# Editing a minibinder against ribosome-binding factor A

Target, bacterial ribosome-binding factor A: MPDEKRKRRIEELIQRELGRILLKHPKRGIFTKITLTSVSIAADLSVAKVFFSVFDEIKAEEAKKMLQEEAVFLRKSLAHDLNLRLTPRLNFIYDESIKRGQKLSELIDAAVASDERKRDT

Starting minibinder: SERNKYIYYELQKYGKFISLMMEQTGEAVAGGDKERLREFREVNREYQELLDELSPDTPVLKFRETFKKIEALAEKFLALVEKYQ

The two are predicted to dock like this:
């Protein structure tokens, strides 16, 4: 229980600080278009899964490539800002929640069709 | 209905996710240009206003109408991003 609350707070702190670091690093252009959506750290604190998305889904692979190329720099910047003895390695994972729009559209269309069938009965 | 409430909450969750992305991308792409930032914020404001028109009791035809409008605004937003990159 207390360990889970501490873990969640660390994850939130990492997310905020990485977001700040990315916004201040416009050199790559793509970093300024990245939204960090969540962070999940391993139990032994060795790795942080950093979930991200981009508004233009077509650029998701480019964004992932750029984040991975800069992972060592981003980890060092994070370690400096957080003053941590151990800073996890960063593993960037594309957050597919943006794809929920298609599923939601299908749910709405099905609901409309269902209501039209009931009215015709 | 429980179906309509489910659609409402899923649409709100999705819409808030997209609006957050609009906010951060718009600020980043505007690069301190206040007129560009205003353009991005206006699209996001219109997006949020459409979401605010909905309630758990909203008829499904209104959900479909609103969803098509927010998708069109998302396309407009992406066009602005490409215009200013």
């Amino acid at each position: 229980m207390p360990d889970e609350k501490r873990k969640r707070r660390i994850e939130e702190l990492i997310q905020r600080e990485l977001g700040r670091i990315l916004l201040k690093h416009p050199k790559r252009g793509i970093f300024t278009k990245i939204t960090l959506t969540s962070v999940s750290i391993a139990a032994d604190l060795s790795v942080a899964k950093v979930f991200f998305s981009v508004f233009d889904e077509i650029k998701a692979e480019e964004a992932k490539k750029m984040l991975q190329e800069e992972a060592v720099f981003l980890r060092k910047s994070l370690a400096h800002d957080l003053n941590l003895r151990l800073t996890p390695r960063l593993n960037f994972i594309y957050d597919e929640s943006i794809k929920r729009g298609q599923k939601l559209s299908e749910l709405i269309d099905a609901a409309v069709a269902s209501d039209e069938r009931k009215r015709d009965t | 209905s429980e179906r309509n409430k489910y659609i409402y909450y899923e649409l709100q969750k999705y819409g808030k996710f997209i609006s957050l992305m609009m906010e951060q991308t718009g600020e980043a792409v505007a690069g301190g240009d206040k007129e560009r930032l205003r353009e991005f914020r206006e699209v996001n404001r219109e997006y949020q206003e459409l979401l605010d028109e909905l309630s758990p009791d909203t008829p499904v035809l209104k959900f479909r109408e609103t969803f098509k409008k927010i998708e069109a605004l998302a396309e407009k937003f992406l066009a602005l991003v490409e215009k200013y990159q």

All structures and effects on binding were computational predictions, and none was measured.

## Contacts along the binder's first and third helices

L11F/A74K had a positive predicted binding outlook against the starting design. In binder helix 1, L11 had touched target L104, and the larger F11 also reached I108. In helix 3, A74 had only grazed target F55, whereas K74 lay against it. Both edits plausibly covered more hydrophobic surface, but neither was tested alone. The pair was carried forward as the running best.

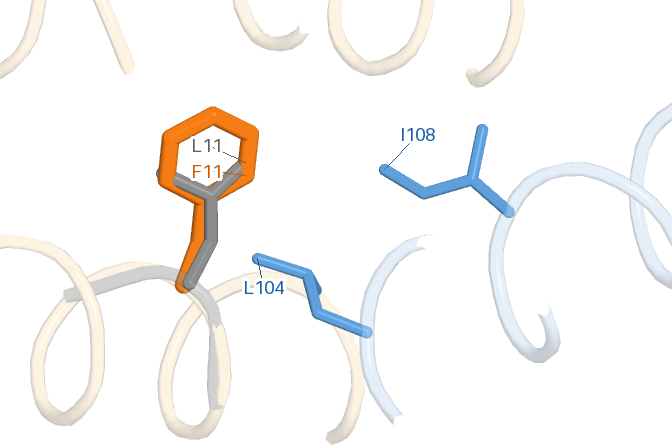
L11F beside target L104 and I108, with the old side chain in gray, the new one in orange and target residues in blue. Here and below, any dashes link polar atoms that lie close in one sampled model; some don't hold up in repeat predictions, and the text doesn't count them.

Predicted binding strength for the R3D/L20W variant was lower than for the running best. Binder R3 had formed a salt bridge with target D115 and a hydrogen bond to the A111 backbone. The shorter, negatively charged D3 held no lasting contact. Further along helix 1, W20 met target T35 and T37, where leucine had only brushed T37. Losing the arginine was a plausible but unisolated cause.

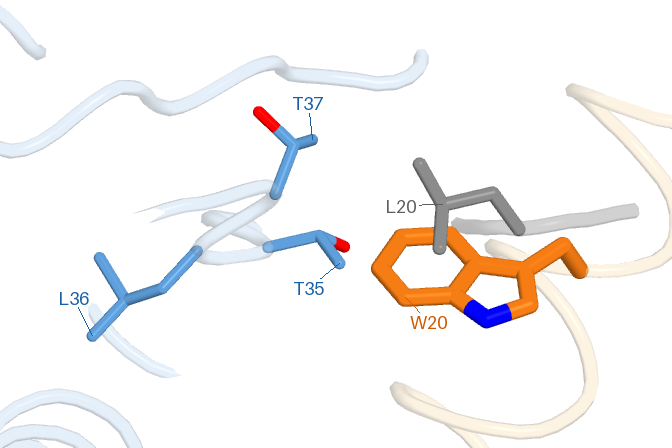
L20W beside target T35, L36 and T37.

F17L/M21S lowered the modelled affinity. Midway along binder helix 1, L17 kept target T37 and S97 but gave up S53, D95 and I98. S21 hydrogen-bonded to target T35 but lost methionine's reach to S53, V54 and F55. Shrinking both side chains probably left this patch underfilled.

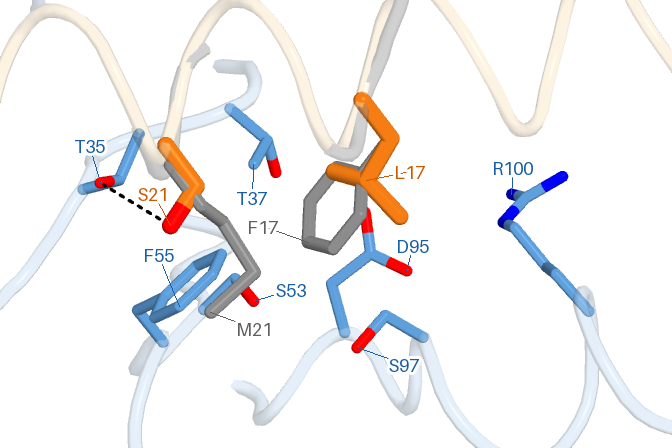
F17L/M21S with target T35, T37, S53, F55, D95, S97 and R100.

For K74F, the computed outlook was negative. The ring touched target F55, as lysine had, but the salt bridge from binder E10 to target R100 disappeared, along with contacts from binder M21 and M22 to target V54 and F55. The substitution may have shifted the surrounding fit.

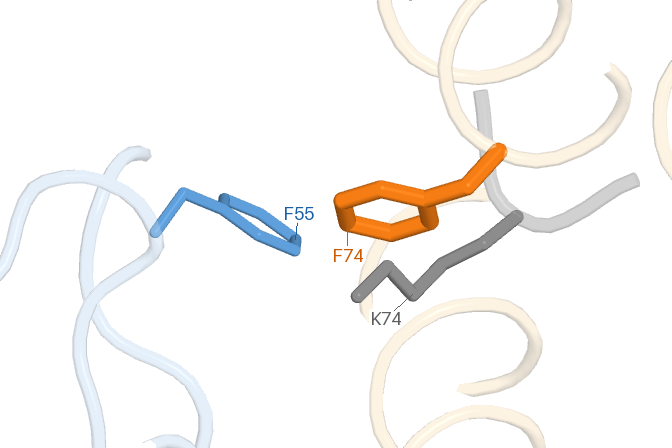
K74F beside target F55.

## The binder's N-terminus and the interface edges

Modelled binding for E2P was stronger than for the running best, and the edit was kept. Neither residue at binder position 2 engaged the target consistently, so contacts did not explain the gain. Proline often suits the first turn of a helix and may have steadied this one.

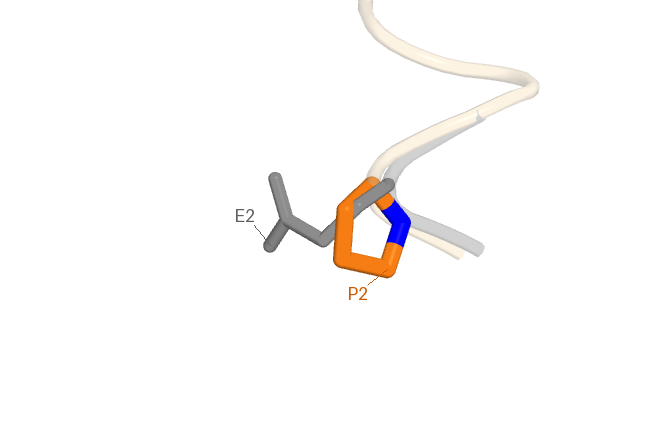
E2P, with no target residue near enough to be drawn.

R64K left predicted affinity about unchanged and was not adopted. In binder helix 3, arginine had rested against target I108 and V112. Lysine kept I108 and exchanged V112 for a salt bridge with target D109, apparently an even trade.

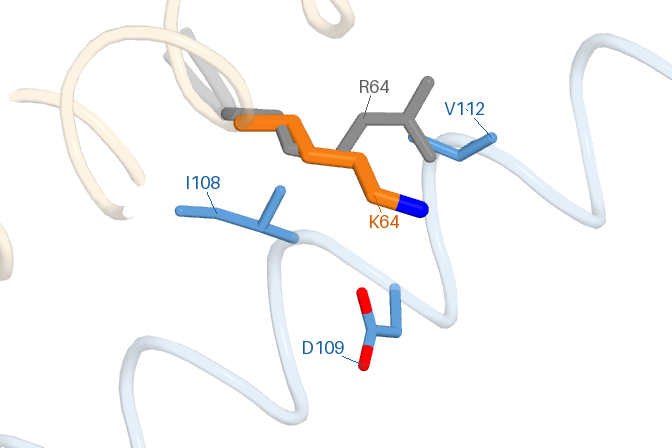
R64K with target I108, D109 and V112.

The predicted outlook for Q24L/R41Q was strongly negative. Binder Q24 had touched target T35, while R41, in helix 2, had no regular partner on the target. The variant could not be placed reliably, so its contacts were unknown, and neither edit could be singled out.

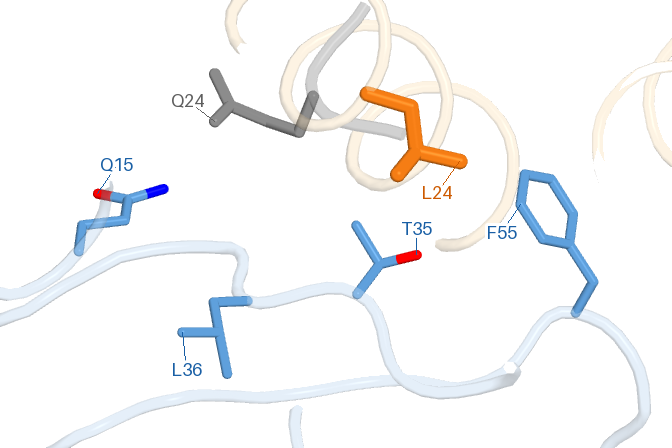
Q24L overlaid on the earlier design's pose, near target Q15, T35, L36 and F55.

## The hydrophobic face of binder helix 1

Computed binding for I7F was weaker than for the running best. Binder I7 had touched only target L107, and the ring added L104, I108 and A111. Meanwhile, binder E10 lost target L107 and binder Y14 lost target L104. The ring seemed to gain its contacts by crowding its neighbours.

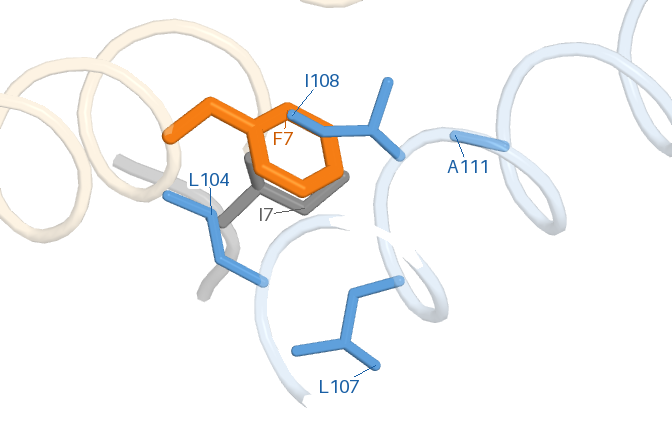
I7F among target L104, L107, I108 and A111.

M21Q/R64L sharply reduced predicted affinity. Binder Q21 hydrogen-bonded to target S53 and kept F55, but lost T35 and V54. Binder L64 retained arginine's contacts with target I108 and V112. As with M21S, a polar group may have been a poor substitute for methionine's broad nonpolar contact, although both edits at position 21 came paired with another.

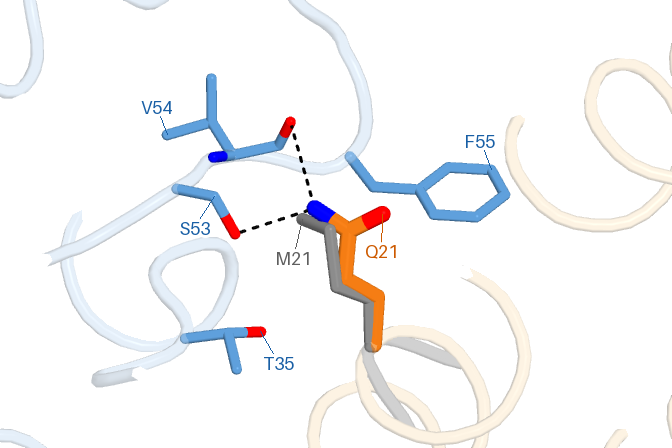
M21Q with target T35, S53, V54 and F55.

F17W/V60L had a strongly negative computed outlook. Binder W17 kept target T37, S97 and I98 and swapped D95 for S53. In helix 3, L60 touched target A111 and V112, just as valine had. Elsewhere, binder F67 lost target I108. Extra bulk at either site may have disturbed how the helices sat.

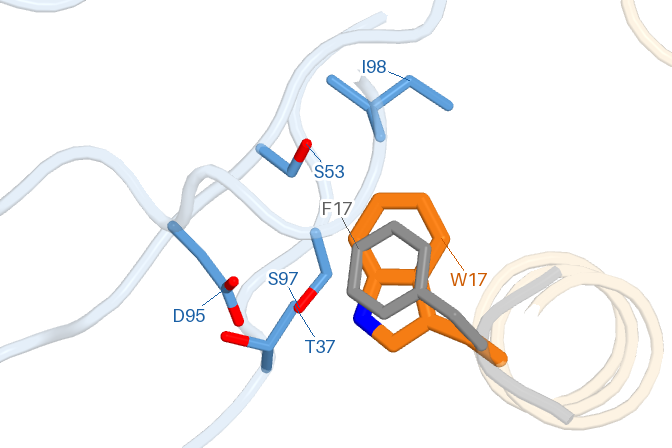
F17W with target T37, S53, D95, S97 and I98.

Predicted binding for F17P fell far below the running best. Binder F17 had covered target T37, D95, S97 and I98, whereas proline only skimmed T37. Binder E10 also lost its salt bridge to target R100. Besides removing the aromatic ring, a mid-helix proline probably disrupted backbone hydrogen bonding, a cost it would escape at position 2.

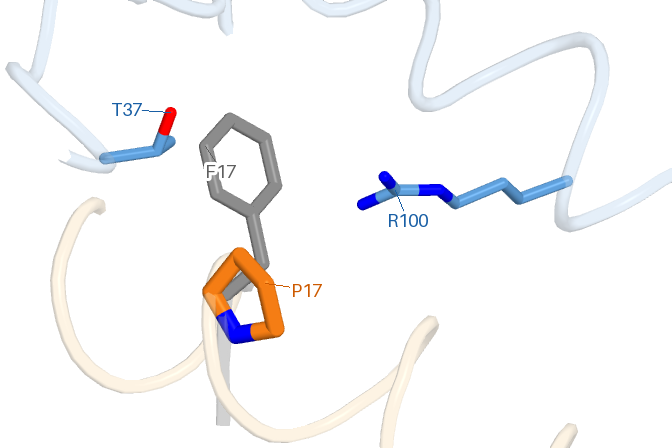
F17P near target T37 and R100.

## Facing the target helix around R100

E10W lowered the computed affinity. Binder E10 had formed salt bridges with target R100 and K103 and leaned on L107. Tryptophan touched R100 and L107 but had no charge to pair with the basic residues, which likely accounted for the drop.

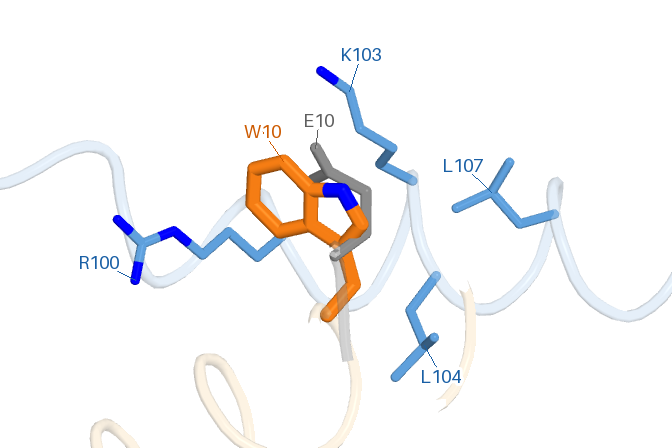
E10W with target R100, K103, L104 and L107.

The modelled outlook for E10Q was negative. Glutamine, similar in size to glutamate but neutral, lost both salt bridges and made only glancing contact with target L104 and L107. Together with E10W, this suggested that binder position 10 contributed mainly through its negative charge.

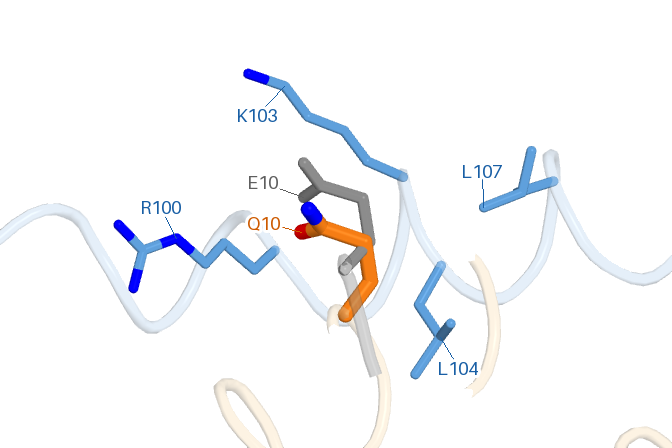
E10Q with target R100, K103, L104 and L107.

Expected binding strength for I7F/Y14H was far lower than for the running best. Binder F7 made the same contacts as it had alone. Binder Y14 had spanned target R100, G101 and L104, but the smaller, more polar histidine reached only G101. Because the drop exceeded that of I7F alone, Y14H probably added harm. Glycine leaves a hollow on a helix surface, which tyrosine may have filled better.

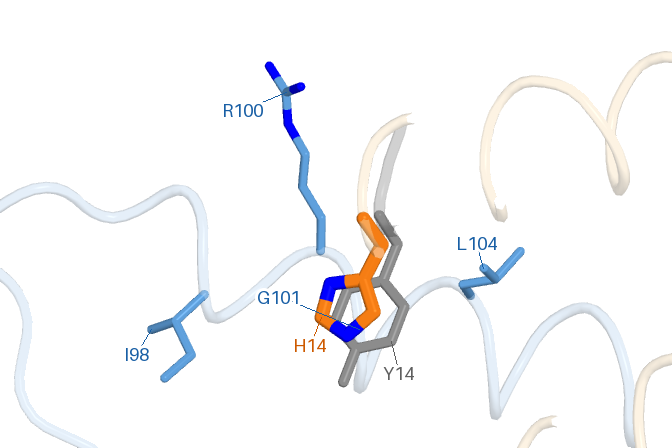
Y14H with target I98, R100, G101 and L104.

## Around target F55 and the T35 strand

F77M reduced predicted affinity. Both side chains, in binder helix 3, touched target F55. Elsewhere, binder E82 gained a salt bridge with target K33 while binder E10 lost its bridge to R100. A rigid aromatic ring may have suited F55 better, though the contacts did not settle this.

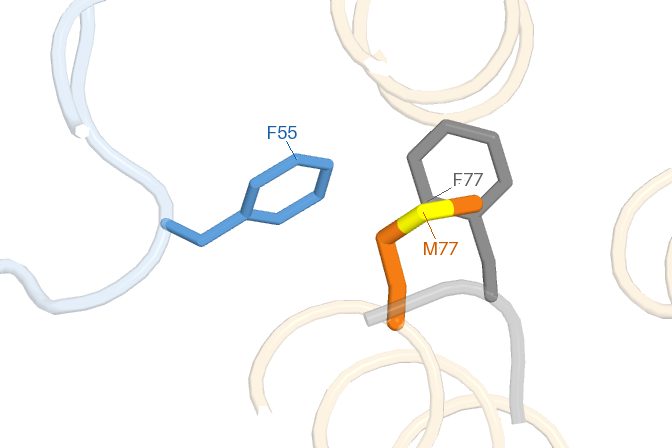
F77M beside target F55.

For K74M, the predicted outlook was negative. Methionine preserved lysine's contact with target F55, so local contacts offered no explanation, although more distant ones lapsed, including binder F67 with target I108. Since K74F had also fallen short, lysine's charged tip may have suited this site better than a wholly nonpolar group.

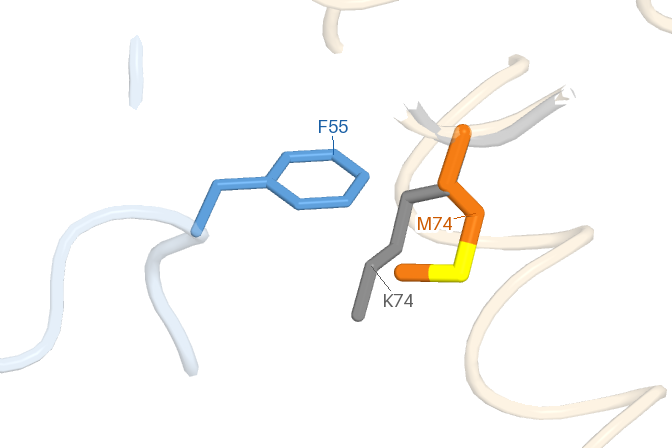
K74M beside target F55.

Computed binding strength for L20Y was higher than for the running best, and the edit was kept. Binder L20 had rested on target T37. Tyrosine instead lay against T35 and hydrogen-bonded to target Q15, while binder F17 and I18 gained target S53 and I98, respectively. A ring with a polar tip seemed to match this partly polar surface. The earlier tryptophan had made no such bond, but R3D clouded that comparison.

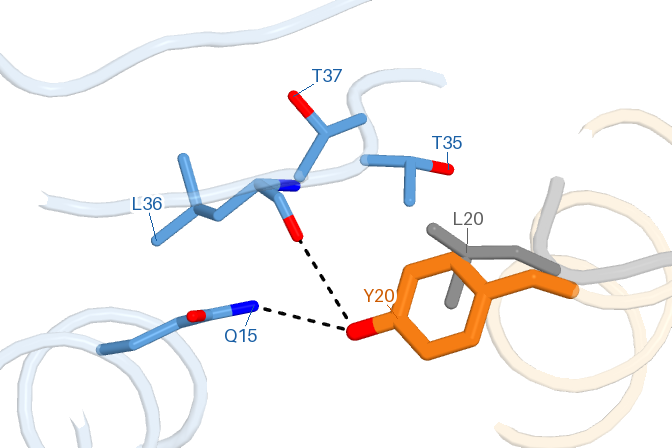
L20Y with target Q15, T35, L36 and T37.

## The whole interface

The best design carried E2P/L11F/L20Y/A74K. It was predicted to bind far better than the start, with a confidently modelled interface.

Final sequence: SPRNKYIYYEFQKYGKFISYMMEQTGEAVAGGDKERLREFREVNREYQELLDELSPDTPVLKFRETFKKIEALKEKFLALVEKYQ

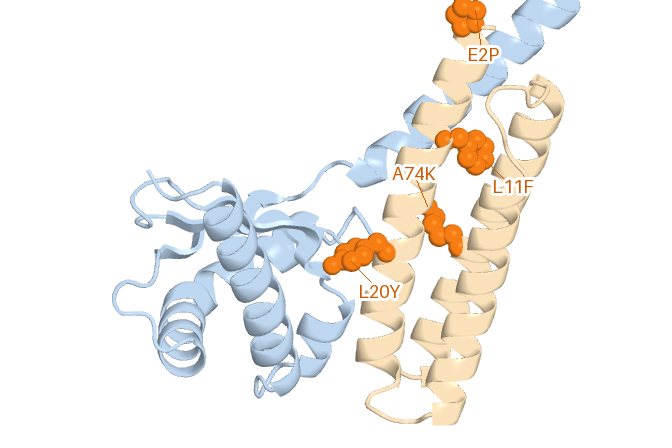
The final complex, with the target in pale blue, the binder in pale orange and the E2P/L11F/L20Y/A74K side chains as orange spheres.

Along the target helix from R100 to D115, the predictions favored nonpolar contact flanked by complementary charges. Binder F11 and Y14, with the unedited F63 and F67, covered target G101, L104 and I108. An acidic residue was preferred at binder position 10, opposite target R100, and probably arginine at position 3, opposite target D115. Binder position 64 accepted arginine or lysine.

Over the target's strands and F55 loop, the predictions favored binder F17, a flexible nonpolar M21, a hydrogen-bonding Y20, an aromatic F77, and lysine over phenylalanine or methionine at position 74. Support for R3, F11, Y14 and M21 came only from paired edits.

The predictions argued against neutralizing binder E10, placing a ring at position 7, and probably resizing F17 or making position 21 polar. Proline was favored at the start of helix 1 and strongly disfavored in its middle.